# Editing an antibody Fv against S100-B

The target is bovine protein S100-B: SELEKAVVALIDVFHQYSGREGDKHKLKKSELKELINNELSHFLEEIKEQEVVDKVMETLDSDGDGECDFQEFMAFVAMITTACHEFFEHE

The starting Fv, numbered sequentially along each chain: VH: EVQLVQSGAEVKKPGESLKISCKGSGYDFTKKSIGWVRQMPGKGLEWMGYILPAFDATRYSEKFKVQVTISADKSISTAYLQWSSLKASDTAMYYCARSNFLPLPGDKNIVWGQGTLVTVSS VL: DIVMTQTPLSLSVTPGQPASISCRSSQSLTKLKFFSSLHWYLQKPGQSPQLLIYEISNRASGVPDRFSGSGSGTDFTLKISRVEAEDVGVYYCMQRDPVSVTFGQGTKVEIK

A model of the two together, with the target as the first chain:
């Protein structure tokens, strides 16, 4: 189904970027930056400055380990999806 | 250099239609939103709505949602604000403004057009 | 839509004296940290609005340190520690989120 395809796509994208360096189950700041810039460029601004990626990670990283796990990534996606839903609700 | 260039001043009569433009350059037009802001003579700034050109999706403030139409033509990087029937109360300065759809922390990159003065009088 | 209410709407200040402008939102602005923010703009006569303070308290590039912003939740304040002649204009607070942009009514600052 379309919903099942979306679930698989989210998992695939996360692992595509988390699998590049170090702990393959978490996104480092550099991997998160690349994920945002490559995969979310029509929703989110391109990240060019280290300060921006630091602030984004700080907000997503609920346990303070400096990396973004899959649960934190899904929370981020939920925030984006909710904002988009609210915008398009009045189309 | 990022620029928004708006069409020139307009003098119209009540009941006439009007479409003013805002051309963006120096950036990927589909990766930003374009908003419209009204400023009536001697009055404050009022957000009217904005468009996401990538999705051809619009959002209007409640005050303006039946009064104007916002549109865009991605092929020429241009957003539009239009009225089907102008009223004297539409006399105002109209600005376009470019911003990010979902801003991240530290976002300060709103770019304003120069404004288009619309005068509606009999 | 969120309503932004500024006070005062007009302010006459002796050069060198402080000024303070208040902005209140009808809803709290803290829910979506990434996507909801408050900014201050200055519009000088005959000009487009220019960014003064972004994200409550950060000065935009080139803005003198006599300008400061503070606040949280629904209450926000812009302060000018020593008003100068070049500070004349209309000051607006602006709320922004994915579904709306809202300006306060504006505060006209004049030199007496």
């Amino acid at each position: 189904s379309e919903l099942e395809k979306a679930v698989v796509a989210l998992i695939d994208v996360f692992h595509q970027y988390s699998g590049r360096e170090g702990d393959k189950h978490k996104l480092k700041k550099s991997e998160l930056k690349e994920l945002i810039n490559n995969e979310l460029s029509h929703f989110l601004e391109e990240i060019k400055e280290q300060e921006v990626v630091d602030k984004v990670m700080e907000t997503l990283d609920s346990d303070g380990d400096g990396e973004c796990d899959f649960q934190e990534f899904m929370a981020f996606v939920a925030m984006i999806t909710t904002a988009c839903h609210e915008f398009f609700e009045h189309e | 250099e990022v620029q928004l260039v708006q069409s020139g001043a307009e003098v119209k009569k009540p009941g006439e239609s009007l479409k003013i433009s805002c051309k963006g350059s120096g950036y990927d037009f589909t990766k930003k939103s374009i908003g419209w802001v009204r400023q009536m003579p001697g009055k404050g700034l009022e957000w009217m709505g904005y468009i996401l050109p990538a999705f051809d999706a619009t959002r209007y403030s409640e005050k303006f949602k039946v009064q104007v139409t916002i549109s865009a033509d991605k092929s020429i990087s241009t957003a539009y604000l239009q009225w089907s029937s102008l009223k004297a109360s539409d006399t105002a300065m109209y600005y376009c403004a470019r911003s990010n759809f979902l801003p991240l922390p530290g976002d300060k990159n709103i770019v304003w057009g120069q404004g288009t003065l619309v005068t509606v009088s009999s | 839509d969120i309503v932004m209410t500024q006070t005062p709407l007009s302010l006459s200040v002796t050069p060198g004296q402080p000024a303070s402008i208040s902005c209140r939102s009808s809803q709290s602005l803290t829910k979506l940290k990434f996507f909801s923010s408050l900014h201050w703009y200055l519009q000088k006569p005959g000009q487009s609005p220019q960014l003064l303070i972004y994200e409550i308290s950060n000065r935009a590039s080139g803005v003198p340190d006599r300008f400061s912003g503070s606040g949280s939740g629904t209450d926000f304040t812009l302060k000018i520690s020593r008003v100068e002649a070049e500070d004349v204009g209309v000051y607006y607070c602006m709320q922004r989120d994915p579904v709306s942009v809202t300006f306060g009514q504006g505060t006209k600052v004049e030199i007496k």

Every structure here, and every gain, loss or tie in binding, is computed rather than measured.

## Heavy L102V and light F34Y

Heavy L102 lies against target F43, L44, I80 and A83, with a backbone hydrogen bond to F43, while light F34 touches target T59, L60 and M79. What do heavy L102V and light F34Y do to affinity?

They lower predicted affinity, so the starting design remains the incumbent, the best so far. The variant cannot be placed reliably on the target, so contacts cannot explain the loss.

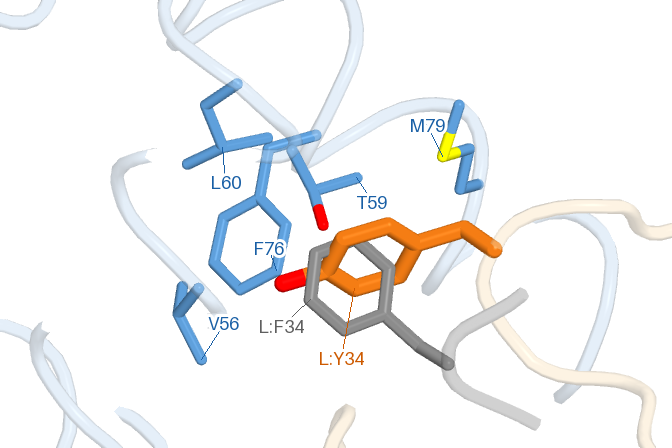
Light F34Y near target V56, T59, L60, F76 and M79, with the old side chain gray, the new one orange and target residues blue. Each close-up shows one of several predicted models, with close polar atoms joined by dashes; the text follows the consensus of the predictions, so the two can differ.

## Heavy D107I

Heavy D107 sits near target E45, another negative charge. If you try heavy D107I, what should you anticipate?

Essentially no change in predicted binding, and the incumbent stays. The isoleucine touches target E45 and V52, and heavy K32 gains a salt bridge to E45, but heavy N100 loses its hydrogen bond there. These effects may cancel.

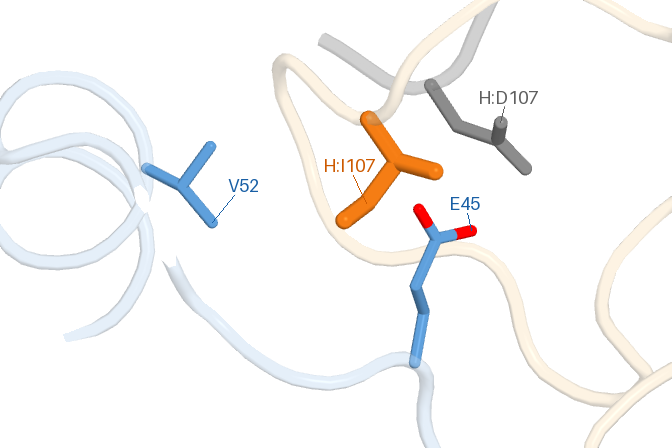
Heavy D107I beside target E45 and V52.

## Heavy F55Y, heavy N100S and light V101L

Heavy F55 touches target H42, F43 and F88, heavy N100 hydrogen-bonds to target E45, and light V101 has no lasting contact. How does a variant with heavy F55Y, heavy N100S and light V101L compare with the incumbent?

It is predicted to match the incumbent and is set aside. Heavy Y55 keeps only target F43, heavy S100 touches E45 without the hydrogen bond, and light L101 stays unengaged. New contacts from heavy K31 and K32 may compensate.

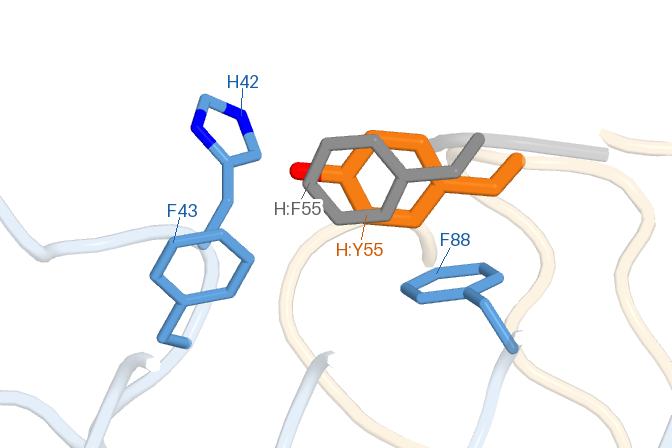
Heavy F55Y with target H42, F43 and F88.

## Heavy L102Y and light F35Q

Heavy L102 and light F35 share target L44, I80 and A83, and also reach F43 and M79 respectively. Would you regret ordering heavy L102Y with light F35Q?

Probably, since predicted binding worsens, and neither is kept. Heavy Y102 retains the backbone bond and much of the packing, but light Q35 only grazes target T59. Taking an aromatic ring off a hydrophobic patch is a plausible cause, though neither edit is isolated.

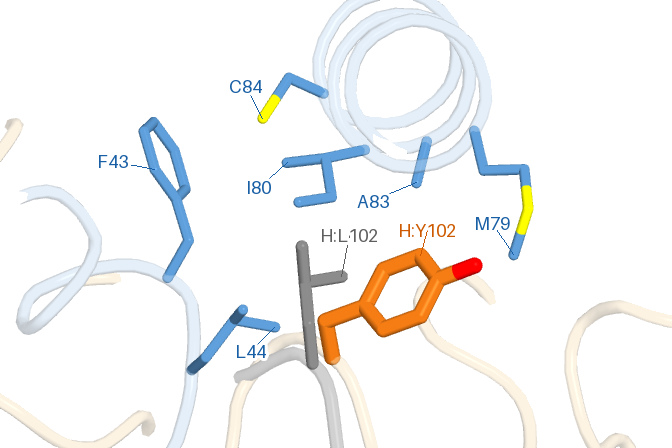
Heavy L102Y among target F43, L44, M79, I80, A83 and C84.

## Heavy N100Y and heavy L102V

In CDR-H3, heavy N100 hydrogen-bonds to target E45, and heavy L102 rests on target F43, L44, I80 and A83. Gain, loss or no change from heavy N100Y and L102V?

A predicted loss, with no dependable pose, and the incumbent stands. Both variants containing heavy V102 fare poorly, hinting that valine is too short for this patch, but each carries another edit.

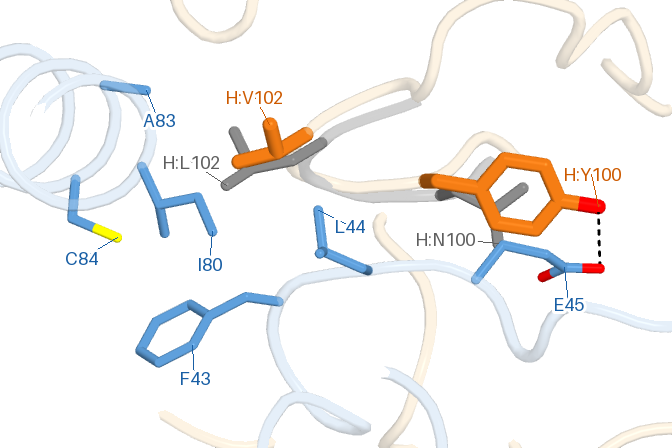
Heavy L102V and N100Y near target F43, L44, E45, I80, A83 and C84.

## Heavy F55Y

Heavy F55, in CDR-H2, meets target H42, F43 and F88. True or false: heavy F55Y alone strengthens binding?

False; computed binding is essentially unchanged, and the edit is left out. The tyrosine holds target F43 and F88 but loses H42. This site seems to accept either ring.

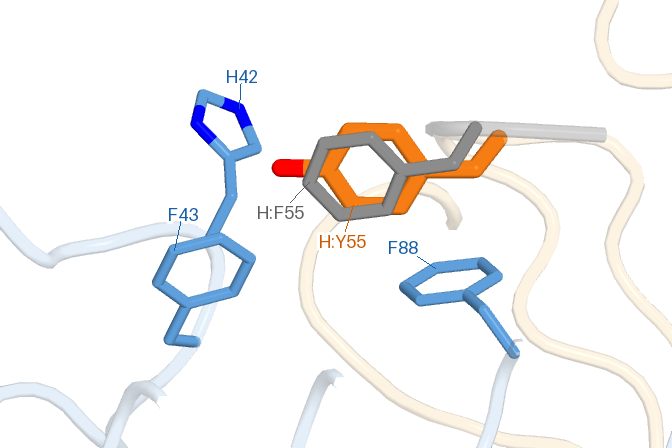
Heavy F55Y beside target H42, F43 and F88.

## Heavy N100S and light L32Y

Heavy N100 touches and hydrogen-bonds to target E45, while light L32, in CDR-L1, has no consistent partner. What do heavy N100S and light L32Y do to affinity?

They raise predicted affinity, and both enter the incumbent. Heavy S100 keeps the bond to target E45, which heavy K32 and N109 now also engage. Light Y32 lies against target A83 and E86 and hydrogen-bonds to E86. The tyrosine's reach and the room left by serine may both contribute.

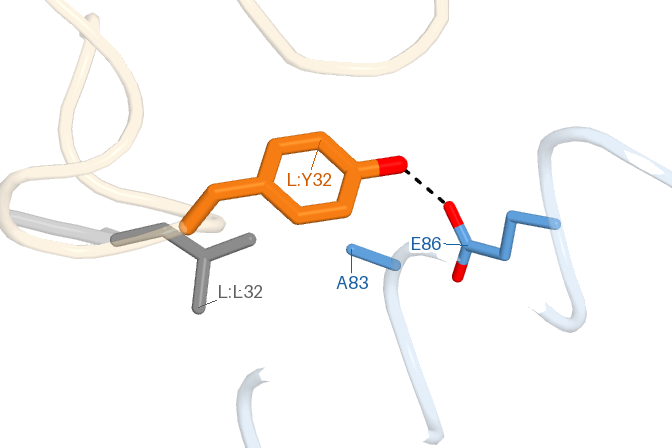
Light L32Y with target A83 and E86.

## Heavy F101L, light F34R and light F35V

Heavy F101 touches target F43, C84 and F87. Light F34 covers target V56, T59 and M79, and light F35 covers L44, M79 and I80. What would you expect from heavy F101L with light F34R and F35V?

A large decline in predicted binding, and none is kept. No trustworthy pose emerges, but replacing these rings with smaller or charged side chains probably leaves the target's hydrophobic surface poorly covered.

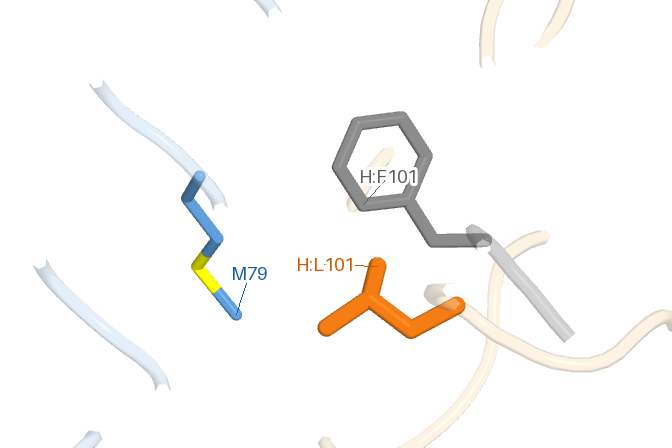
Heavy F101L with target M79, the old binder laid onto the new pose.

## Heavy K31N

Heavy K31, in CDR-H1, rests against target S41. How does heavy K31N measure up to the incumbent?

The two are predicted to bind about equally, so lysine stays. The asparagine only brushes target S41 and H42, suggesting that the lysine's contact contributes little.

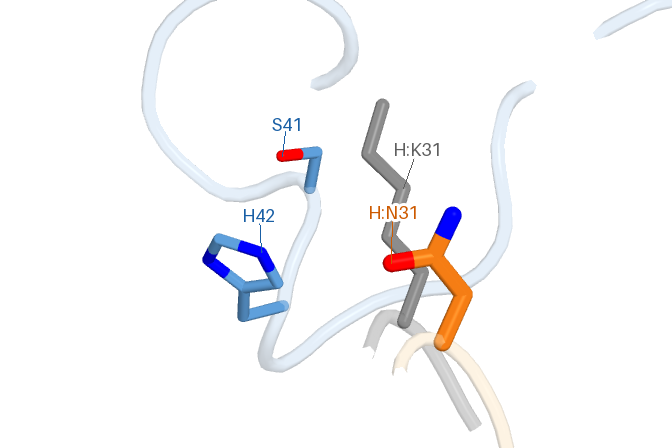
Heavy K31N near target S41 and H42.

## Heavy K31H, heavy S33L and heavy F55Y

Heavy K31 touches target S41, heavy S33 has no stable contact, and heavy F55 meets target H42, F43 and F88. Are heavy K31H, S33L and F55Y edits you would regret ordering?

No, modelled binding improves, and this variant becomes the incumbent. Heavy H31 touches and hydrogen-bonds to target H42, heavy L33 reaches target F87, and heavy Y55 keeps F88. Heavy R98 also gains a salt bridge to target E45. Since heavy F55Y alone is neutral in the starting design, the new hydrogen bond and hydrophobic packing from CDR-H1 are likelier contributors.

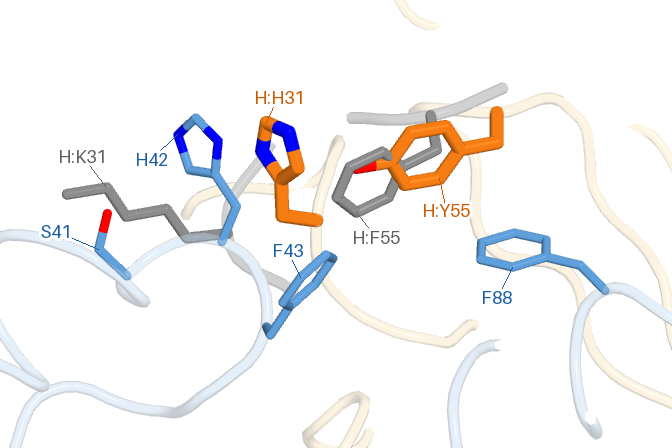
Heavy F55Y and K31H with target S41, H42, F43 and F88.

## Heavy L52N, light F35M and light P98F

Heavy L52 lies on target F87 and F88, light F35 on target L44, M79, I80 and A83, and light P98 on A83. Gain, loss or no change from heavy L52N with light F35M and P98F?

A large predicted loss, and all are dropped. The pose is too uncertain to interpret. A polar group against aromatic rings, a lost phenylalanine or crowding near target A83 could each be responsible.

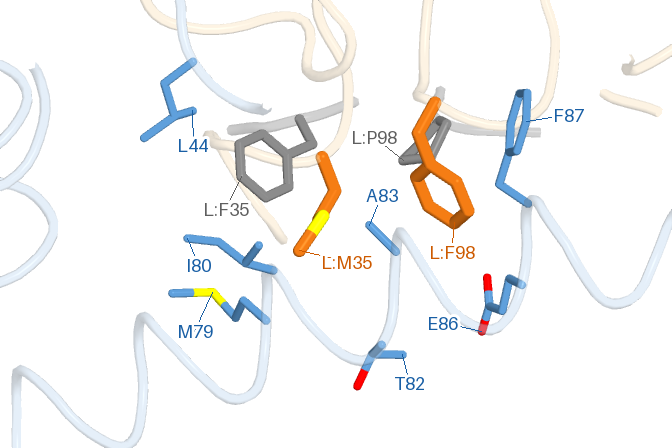
Light F35M and P98F among target L44, M79, I80, T82, A83, E86 and F87.

## Heavy H31K, light T30L and light F34L

Heavy H31 hydrogen-bonds to target H42, light T30 has no regular partner, and light F34 touches target T59 and M79. True or false: heavy H31K with light T30L and F34L strengthens binding?

False; predicted binding weakens, and the incumbent holds. Heavy K31 touches target H42 without the bond, light L34 trades target M79 for F76, and light L30 stays unengaged. The missing bond, the missing ring and heavy R98's lost salt bridge may all matter.

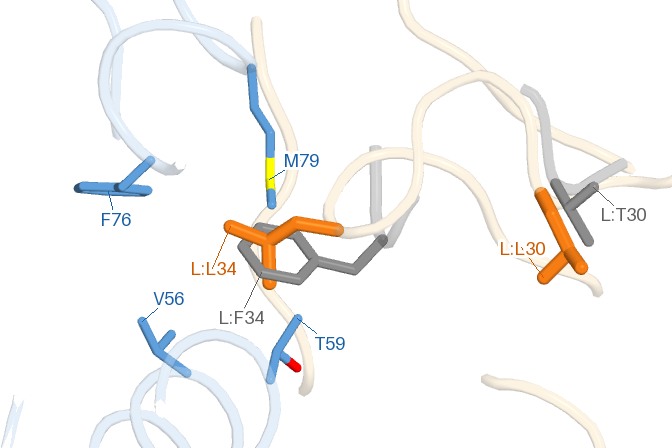
Light F34L and T30L with target V56, T59, F76 and M79.

## Heavy H31K, heavy L33T and heavy S100N

Heavy H31 and S100 hydrogen-bond to target H42 and E45 respectively, and heavy L33 touches target F87. What do heavy H31K, L33T and S100N do to affinity?

They lower computed affinity and are discarded. Heavy K31 returns to target S41, heavy T33 loses F87, and heavy N100 still bonds to E45. Undoing several earlier edits at once probably explains the drop, though their shares are unknown.

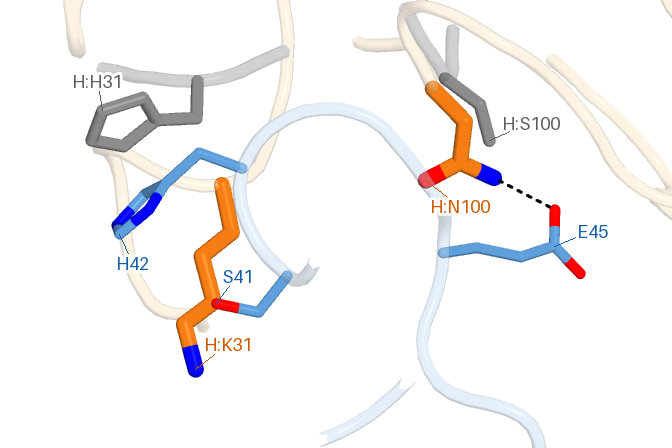
Heavy H31K and S100N near target S41, H42 and E45.

## Heavy P105F

Heavy P105, in CDR-H3, leans on target K55 and V56. If you try heavy P105F, what should you expect?

Essentially no predicted change, so proline stays. The phenylalanine touches the same helical residues, and its extra bulk appears to buy nothing.

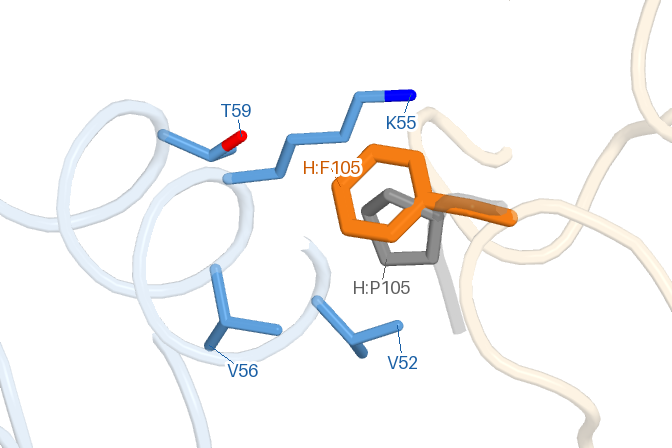
Heavy P105F beside target V52, K55, V56 and T59.

## Light Y32R

Light Y32 touches target A83 and E86 and hydrogen-bonds to the latter. How does light Y32R fare against the incumbent?

It is predicted to do slightly better and becomes the incumbent. The arginine forms a salt bridge with target E86 but gives up A83, and heavy K108 gains a salt bridge to target E51. Charge pairing seems to just outweigh the lost packing.

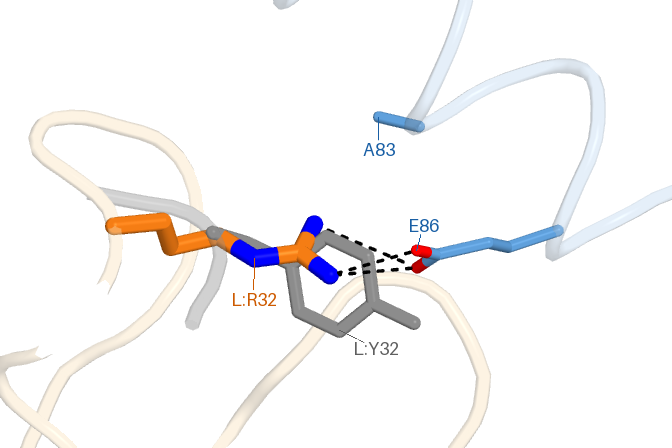
Light Y32R with target A83 and E86.

## Heavy S100N

Heavy S100 hydrogen-bonds to target E45. Would you regret ordering heavy S100N alone?

Probably; modelled binding gets worse, and serine stays. The asparagine both bonds to and touches target E45, but heavy R98 loses its salt bridge there. Serine may leave room for that bridge. Its benefit would then depend on its neighbours, which fits the earlier tie involving heavy N100S, where the bridge is absent.

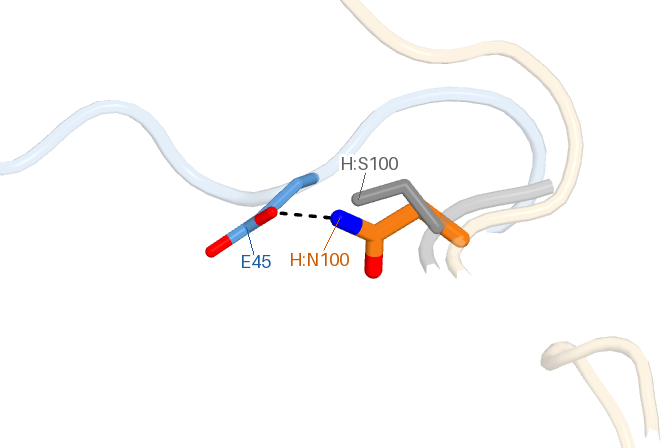
Heavy S100N beside target E45.

## Heavy P105Y

Heavy P105 now touches only target K55. Gain, loss or no change from heavy P105Y?

A predicted loss, so proline remains. The tyrosine touches target K55 and V56 and hydrogen-bonds to T59 and the K55 backbone. However, heavy L104 loses target I47 and F76, and heavy K108 loses its salt bridge. Because phenylalanine is tolerated in an earlier incumbent, the hydroxyl's bonds may be pulling the loop out of position.

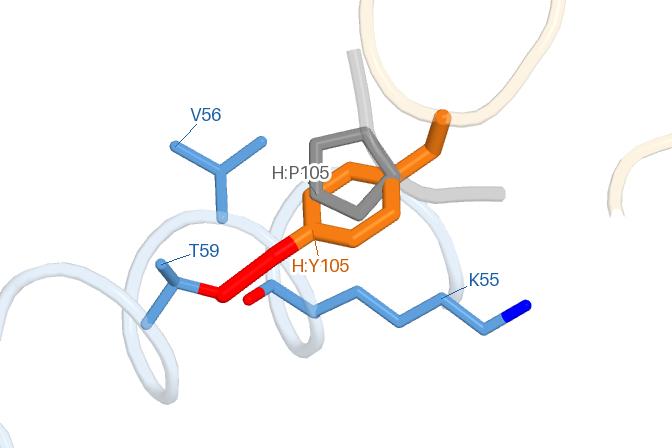
Heavy P105Y near target K55, V56 and T59.

## Heavy K108R

Heavy K108, in CDR-H3, forms a salt bridge with target E51. True or false: heavy K108R strengthens binding?

False; predicted binding is about the same, and lysine stays. The arginine pairs with target E49 and E51, while light Y54 loses its hydrogen bond to E51. Either positive side chain seems adequate.

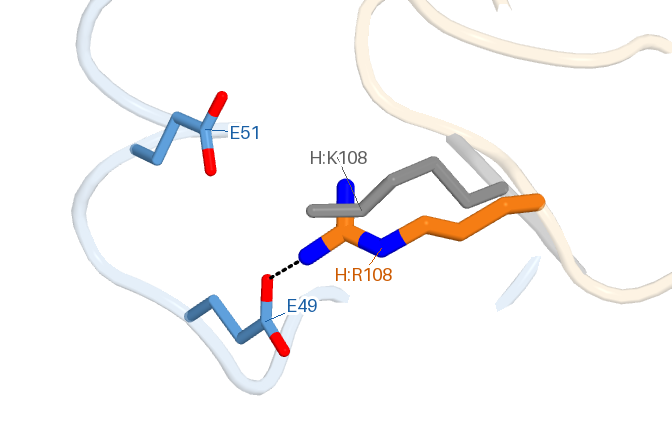
Heavy K108R with target E49 and E51.

## What does this target want from a binder?

The overall best design carries heavy K31H, S33L, F55Y and N100S with light L32R. It is predicted to bind far better than the start, with moderate confidence in the modelled interface.

Its sequence: VH: EVQLVQSGAEVKKPGESLKISCKGSGYDFTHKLIGWVRQMPGKGLEWMGYILPAYDATRYSEKFKVQVTISADKSISTAYLQWSSLKASDTAMYYCARSSFLPLPGDKNIVWGQGTLVTVSS VL: DIVMTQTPLSLSVTPGQPASISCRSSQSLTKRKFFSSLHWYLQKPGQSPQLLIYEISNRASGVPDRFSGSGSGTDFTLKISRVEAEDVGVYYCMQRDPVSVTFGQGTKVEIK

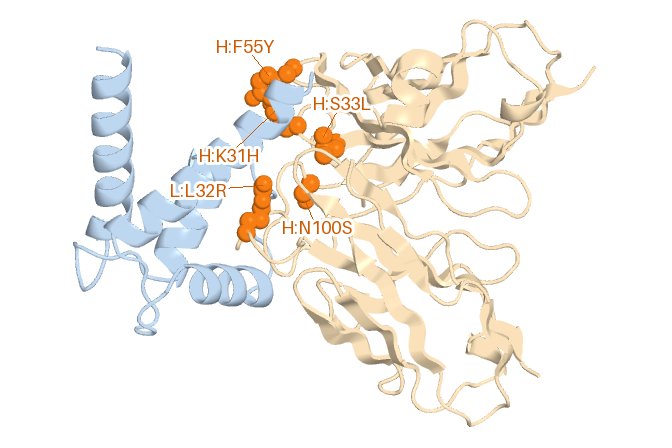
The whole final complex, with the target pale blue, the binder pale orange and side chains that differ from the start as orange spheres.

The predictions favor a large hydrophobic core. Heavy F101, L102 and L104 and light F34 and F35 cover the target surface around F43, L44, V56, F76, M79, I80 and A83. Beside it, heavy L33, Y50, L52 and Y55 supply leucines and aromatic rings for target F87 and F88.

Around that core they favor well-matched polar groups: histidine at heavy 31 for target H42, a small serine at heavy 100 alongside heavy R98 for target E45, arginine at light 32 for target E86, and lysine or arginine at heavy 108 for target E51.

They disfavor tyrosine at heavy 105 and, in the final design, asparagine at heavy 100. Both add contacts of their own while their neighbours lose others. Every variant that alters heavy L52, F101 or L102, or light F34, F35 or P98, is also predicted to bind worse. Those edits always come in combination, so individual blame is uncertain, but the predictions favor leaving these positions alone.